Nanobody mutations at the surface of a dTTP/UTP pyrophosphatase

The target is the dTTP/UTP pyrophosphatase from Caldisericota: MKLILASTSPRRIEMLNKWNFDFDYLHPLFKEISHDGNPVQTAVLNAYGKAKSLQKDYYKSIIIGLDTIVEIDGEIIGKPENKKHHKIILKKLSGKTHRVASGIAILYKEAFLIDYVVTYVAFREILNVEIEDYISSNEGLDKAGGYAAQGIGSSFIKSIDGPLDNVLGTPVFAIREGLYKINRVQKNMRGAI

The starting binder is a nanobody, numbered sequentially along its chain: QVQLQESGGGLVQAGGSLRLSCTTSGFTSDIFVMSWFRQAPGEEREFVGAILGNGGSTYYADSVKGRFTISRDNAKNTFYLQMNSLKTEDTAVYYCAAIRLPFRIITAAEEYDYWGQGTQVTVSS

A model of the two together, with the target as the first chain:
Amino acid sequence: MKLILASTSPRRIEMLNKWNFDFDYLHPLFKEISHDGNPVQTAVLNAYGKAKSLQKDYYKSIIIGLDTIVEIDGEIIGKPENKKHHKIILKKLSGKTHRVASGIAILYKEAFLIDYVVTYVAFREILNVEIEDYISSNEGLDKAGGYAAQGIGSSFIKSIDGPLDNVLGTPVFAIREGLYKINRVQKNMRGAI
Amino acid sequence: QVQLQESGGGLVQAGGSLRLSCTTSGFTSDIFVMSWFRQAPGEEREFVGAILGNGGSTYYADSVKGRFTISRDNAKNTFYLQMNSLKTEDTAVYYCAAIRLPFRIITAAEEYDYWGQGTQVTVSS
């Protein structure tokens, strides 16, 4: 069975390679739905839409779709647009708990699985000088939330409640569990002895 | 407490149409998948179709694609199965079902936590 990631995110590709997945990756042909209202449900719908957009051409492959958000106080936090916006983001996260939520879809022929993962990340209070130093480092510019959990930004994290891999870029454990389950269902559908 | 109640079953001639309703109560914003299953006498429950999220995406079993349509009226807390071009092999008890995520195979009946009581559909030739 061929495995396809419906994403060109370098971080997702890197994490799947680190876990020794044998996979191809393709850009999804899907316009993401806004996360207004119910952002976790929307992340799952976007994950499904991304995977589904490739299934017509890759019906006999296992296709993985993903969508990840960072949310604090009901607000979705995107990537920094500039240094001023980066400072605003880090000030919003300082001393508070935010959540990282990923929607997951795994499609194979008639079978499909949908799931989500939520991890809560508590930040310590961050001094203004620390924020300015972090922005000067140019770390986190390509990340929702404006920080890297493994880099310099790790010093902002007070605690993590939930799956760590989700915060690091991709919920790889949940993906592996989903692949195992979809494989078992397919064996049963074929009339396994 | 989540509750599901089907209605609209009955006797119909082959080639005809019928619309089933599933009235829902006790649902939270976290209930994500609503599905229809059917069971013919002496058979296992068979997946018919599903509607995901707040009504954006539908998925159908191959045996009903192009003939059956699932829709949702959130104001009435009602979920529908429109059945067209009915065949005698569509005769079954039809169930509405719901699951909460996470980590579900949505075509597998054993994954569903909440079930209605069923409504009989009989298609005569």

All structures and binding effects described here are computed, and none has been checked by experiment.

What does E111D, in the binder's CDR3 loop, do?

Prediction: Predicted affinity is about the same, and the starting design remains the parent sequence, on which the next variant is built. Binder E111 forms a salt bridge with target K181. Aspartate keeps the charge on a shorter side chain, but this variant cannot be placed reliably on the target, so the fate of the bridge is unknown.

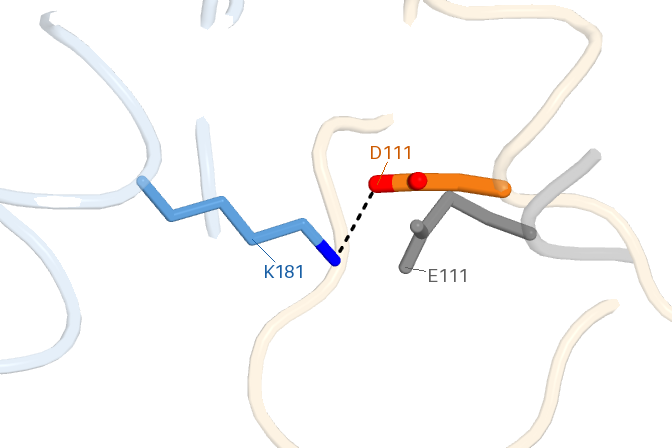
E111D is shown near target K181, with the old side chain in gray, the new one in orange and the target in blue. Only one of the repeated predictions is pictured each time, with dashes for its possible hydrogen bonds; a bond that most other predictions lack is treated as absent in the text.

What about E111I at the same position?

Prediction: The predicted effect is negative, so E111 stays. Isoleucine cannot form the salt bridge with target K181. Together with the aspartate result, this suggests that a negative charge is useful here, although the modelled binding geometry is again uncertain.

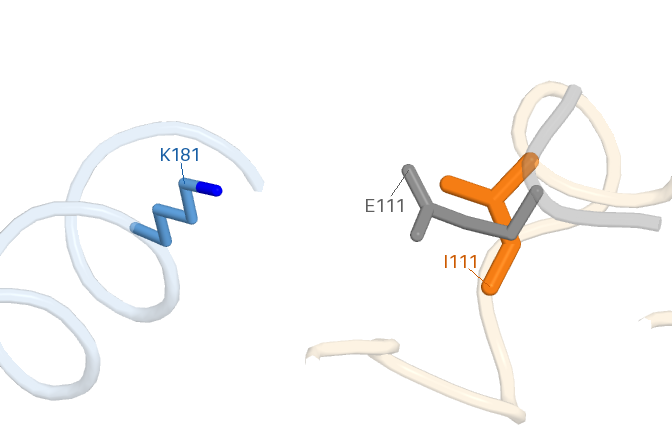
E111I is shown with target K181.

How does F103N in CDR3 affect binding?

Prediction: Predicted affinity is far higher, and this variant becomes the parent sequence. Binder F103 lies against target L113, D115, E177 and G178. Asparagine gives up that packing but keeps the backbone-mediated hydrogen bonds to target I114, D115 and K181. Elsewhere, binder S29 loses its bond to target N38, and binder L52 and S57 leave target Y48. Lost contacts alone do not explain the gain, though a small polar side chain may fit here more easily than a bulky ring.

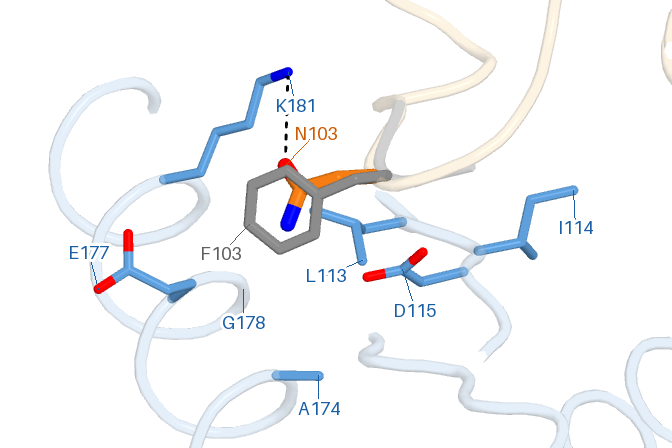
F103N is shown among target L113, I114, D115, E177, G178 and K181.

What follows from I105V, also in CDR3?

Prediction: The modelled interaction gets stronger, and the mutation is carried forward. Valine, one carbon smaller, keeps isoleucine's contacts with target L113, K181 and V185 but no longer reaches I182. Binder T107 gains a hydrogen bond to the backbone of target F112. The smaller side chain may let the loop settle more closely against the target strand that carries F112.

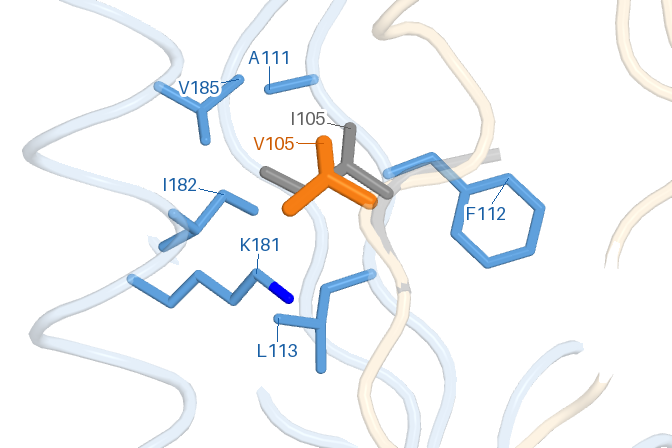
I105V is shown with target A111, F112, L113, K181, I182 and V185.

What happens when R104E reverses a charge in CDR3?

Prediction: Predicted affinity is far lower, and the parent sequence keeps R104. Both residues make a main-chain hydrogen bond with target I114, but in the variant binder T107 loses its bonds to the backbone of target E110 and F112. The harm may therefore be indirect, through a shift in the loop. The contacts at position 104 itself do not account for it.

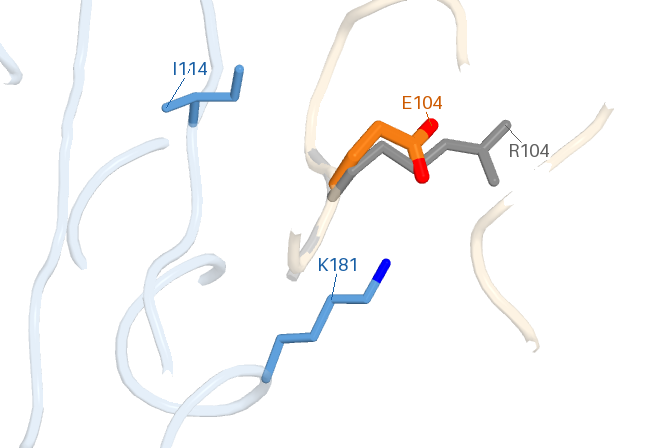
R104E is shown with target I114 and K181.

How does S29G in CDR1 compare with the parent sequence?

Prediction: The predicted effect is roughly neutral, and S29 is retained. The serine only grazes target Q41, and glycine makes no lasting contact with the target. There seems to be little to lose at this edge of the interface.

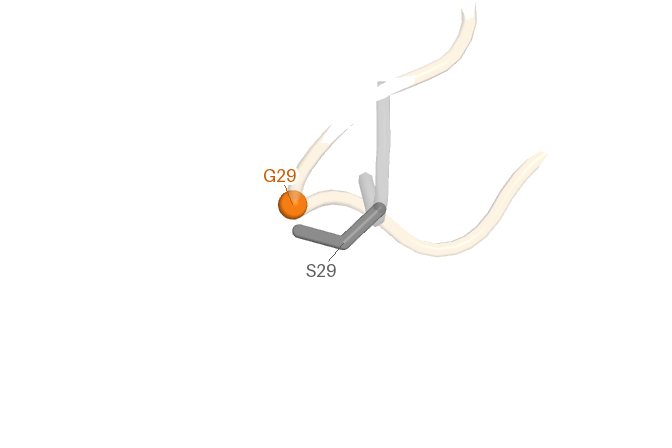
S29G is shown with the old binder laid onto the new pose and no target residue close enough to draw.

What does A108F in CDR3 do?

Prediction: The predicted effect is positive, and F108 joins the parent sequence. Alanine hardly reaches target V185, whereas the phenylalanine ring rests against target E110, A111, V185 and M189. Binder V105 also gains contact with target A111, and binder T107 with target F112. The ring probably helps by covering the nonpolar helix surface at V185 and M189, which a methyl group is too small to bury.

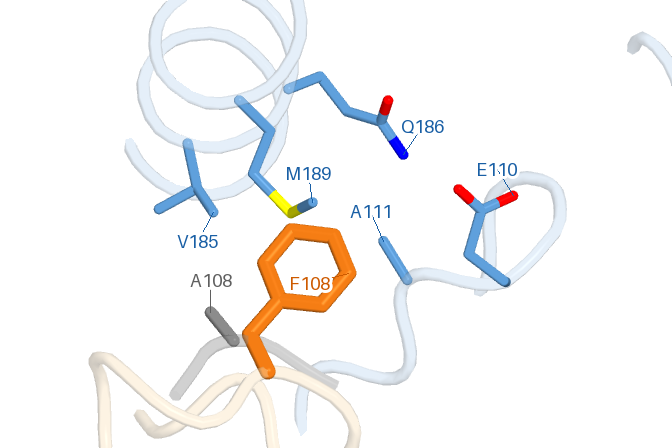
A108F is shown with target E110, A111, V185, Q186 and M189.

And T107I, at the neighbouring binder position?

Prediction: The modelled interaction gets weaker, so the mutation is dropped. Threonine hydrogen-bonds to the backbone of target E110 and F112. Isoleucine has no hydroxyl and instead presses against target E110, A111, F112 and M189. Other contacts rearrange, with binder Y59 moving from target Y48 to E110 and binder V105 losing target A111. The added packing apparently fails to repay the loss of threonine's hydrogen bonds.

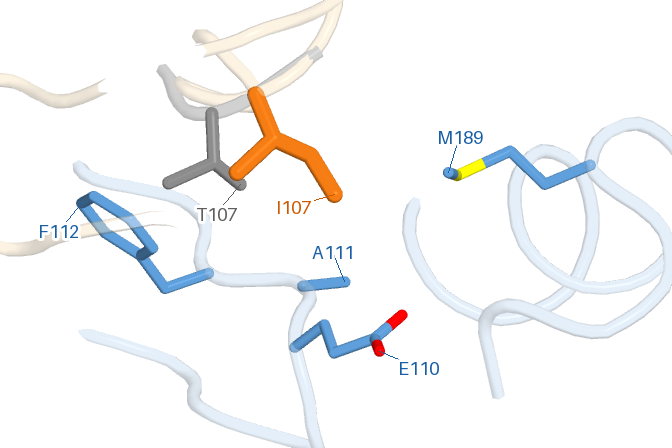
T107I is shown with target E110, A111, F112 and M189.

How does the binder respond to I106M in CDR3?

Prediction: The predicted effect is strongly negative, and I106 stays. Methionine keeps the main-chain bond with target F112 and the contact with I114, and adds packing against F112. However, binder T107 loses its bond to target F112, binder I31 leaves target V40, and binder R104 comes near the similarly charged target K181. A long, flexible side chain may hold the loop in place less well than branched isoleucine.

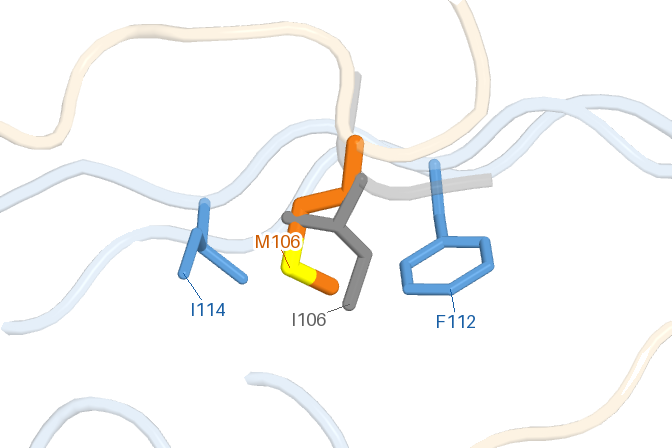
I106M is shown with target F112 and I114.

What happens with T107G, which removes a CDR3 side chain?

Prediction: Predicted affinity is lower, leaving the parent sequence unchanged. Glycine loses the hydrogen bonds to target E110 and F112 and the packing against F112, and only brushes target M189. CDR1 contacts also shift, with binder S29 and F32 gaining and I31 losing. Since both isoleucine and glycine fall short here, threonine's hydroxyl is probably what matters.

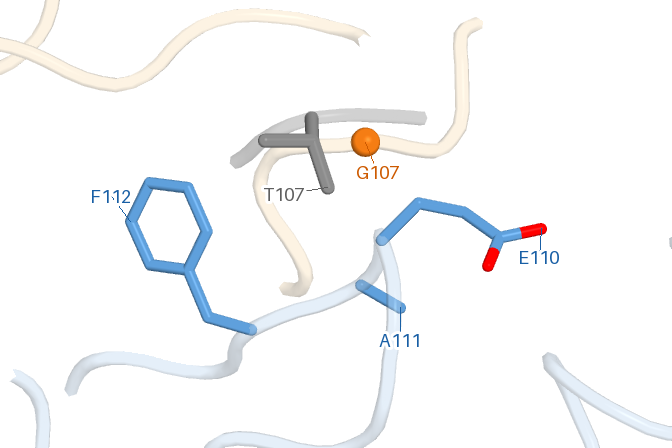
T107G is shown with target E110, A111 and F112.

What is the effect of L101R, earlier in CDR3?

Prediction: The modelled interaction weakens, and L101 is kept. Leucine sits against target I114 and Y116, while arginine finds no stable partner. Binder F32 takes up contact with those residues, but binder I31 loses target V40 and Y116, and binder N103 loses its backbone bond to target K181. This hydrophobic patch seems to suit a nonpolar side chain better than a charged one.

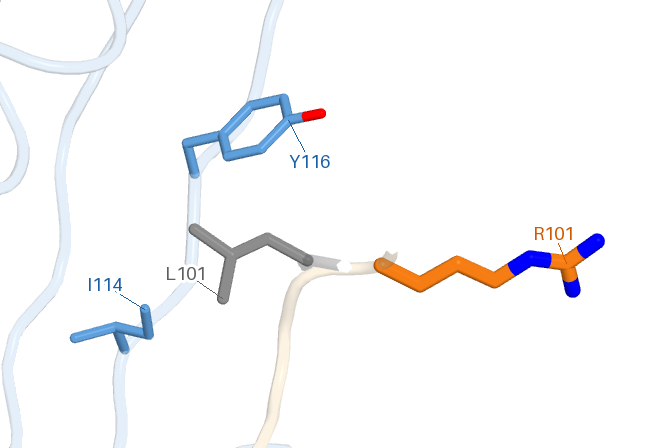
L101R is shown with target I114 and Y116.

How does V105L in CDR3 fare?

Prediction: Predicted affinity is much lower, so V105 remains. In the parent sequence, valine nestles against target A111 and L113. Leucine contacts target L113, K181, I182 and V185, while binder T107 loses its bond to target F112 and binder L52 leaves target V44. Leucine and the original isoleucine both reach I182, and both go without that T107 bond, suggesting that extra bulk here props the loop away from the strand.

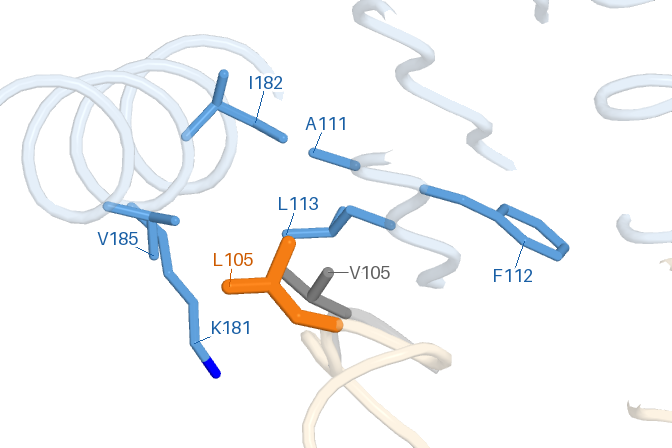
V105L is shown with target A111, F112, L113, K181, I182 and V185.

What comes of P102S in CDR3?

Prediction: Predicted affinity hardly changes, and the mutation is not carried forward. Proline lies against target D115 and Y116, whereas serine makes only glancing contact with D115. Binder R104 also approaches the positive charge of target K181. Neither proline's rigidity nor its packing appears essential.

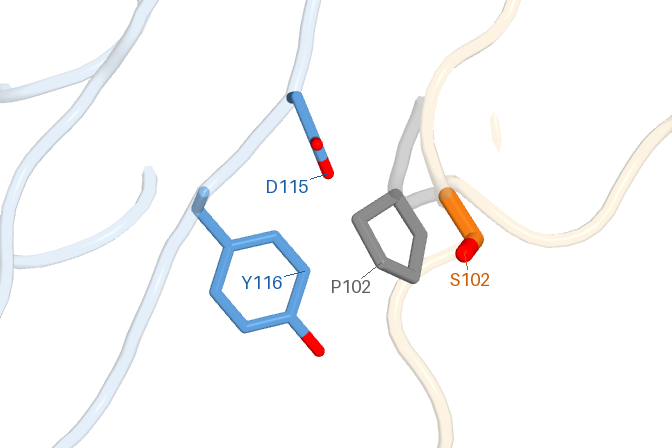
P102S is shown with target D115 and Y116.

What about G56K in CDR2?

Prediction: The modelled interaction is about as strong as before, and G56 stays. Glycine skims target L45, and lysine forms no persistent contact. The added side chain probably stays in solvent, where its charge makes little difference.

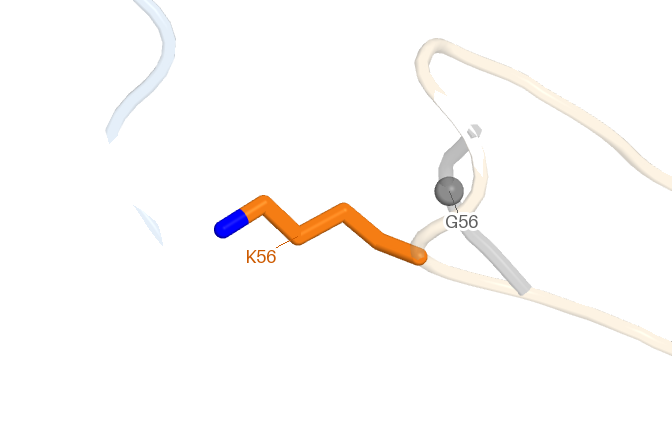
G56K is shown with the old binder laid onto the new pose and no target residue near enough to draw.

What does F108Y in CDR3 do?

Prediction: Predicted affinity is higher, and Y108 is adopted. Tyrosine keeps phenylalanine's contacts with target V185 and M189 but no longer lies against E110 and A111. Its hydroxyl may suit a partly exposed site, but no new hydrogen bond appears, and the contacts leave the gain unexplained.

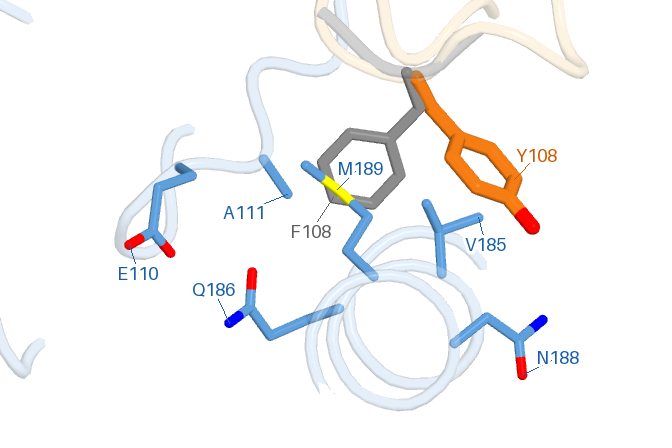
F108Y is shown with target E110, A111, V185, Q186, N188 and M189.

The best design overall carries F103N, I105V and A108Y. Its interface is modelled with confidence, and its predicted affinity is far higher than that of the starting nanobody.

Its sequence is: QVQLQESGGGLVQAGGSLRLSCTTSGFTSDIFVMSWFRQAPGEEREFVGAILGNGGSTYYADSVKGRFTISRDNAKNTFYLQMNSLKTEDTAVYYCAAIRLPNRVITYAEEYDYWGQGTQVTVSS

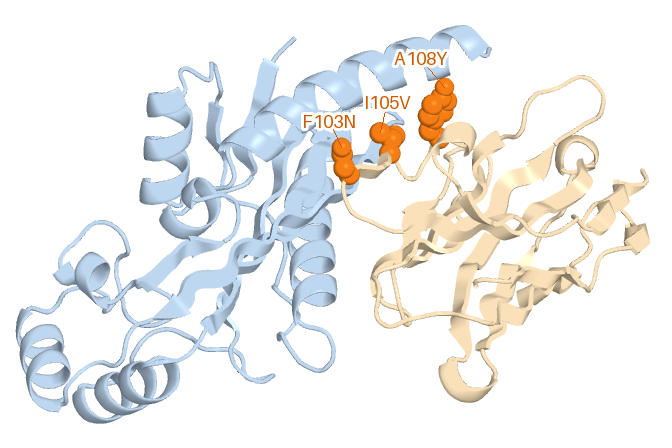
The whole final complex is shown with the target in pale blue, the binder in pale orange and the side chains changed by F103N, I105V and A108Y as orange spheres.

What does this target want from a binder?

The predictions favor a CDR3 that runs along the target strand from A111 to Y116, with binder N103, R104 and I106 making main-chain hydrogen bonds to target I114 or F112. Along this loop they favor nonpolar leucine at 101 against target I114 and Y116, asparagine over phenylalanine at 103, compact valine at 105 and branched isoleucine at 106. Threonine at 107 supplies a hydroxyl for the target backbone. An aromatic ring at 108, preferably tyrosine, covers target V185 and M189. Less certainly, an acidic residue is preferred at binder position 111, opposite target K181.

The binder mutations tried at 29, 56 and 102 make little predicted difference. The models disfavor arginine at 101, glutamate at 104, extra bulk at 105, methionine at 106 and loss of the hydroxyl at 107. Added packing is a poor guide on its own: several variants that gain it also lose the bond from binder T107 to target F112, and their predicted affinity falls.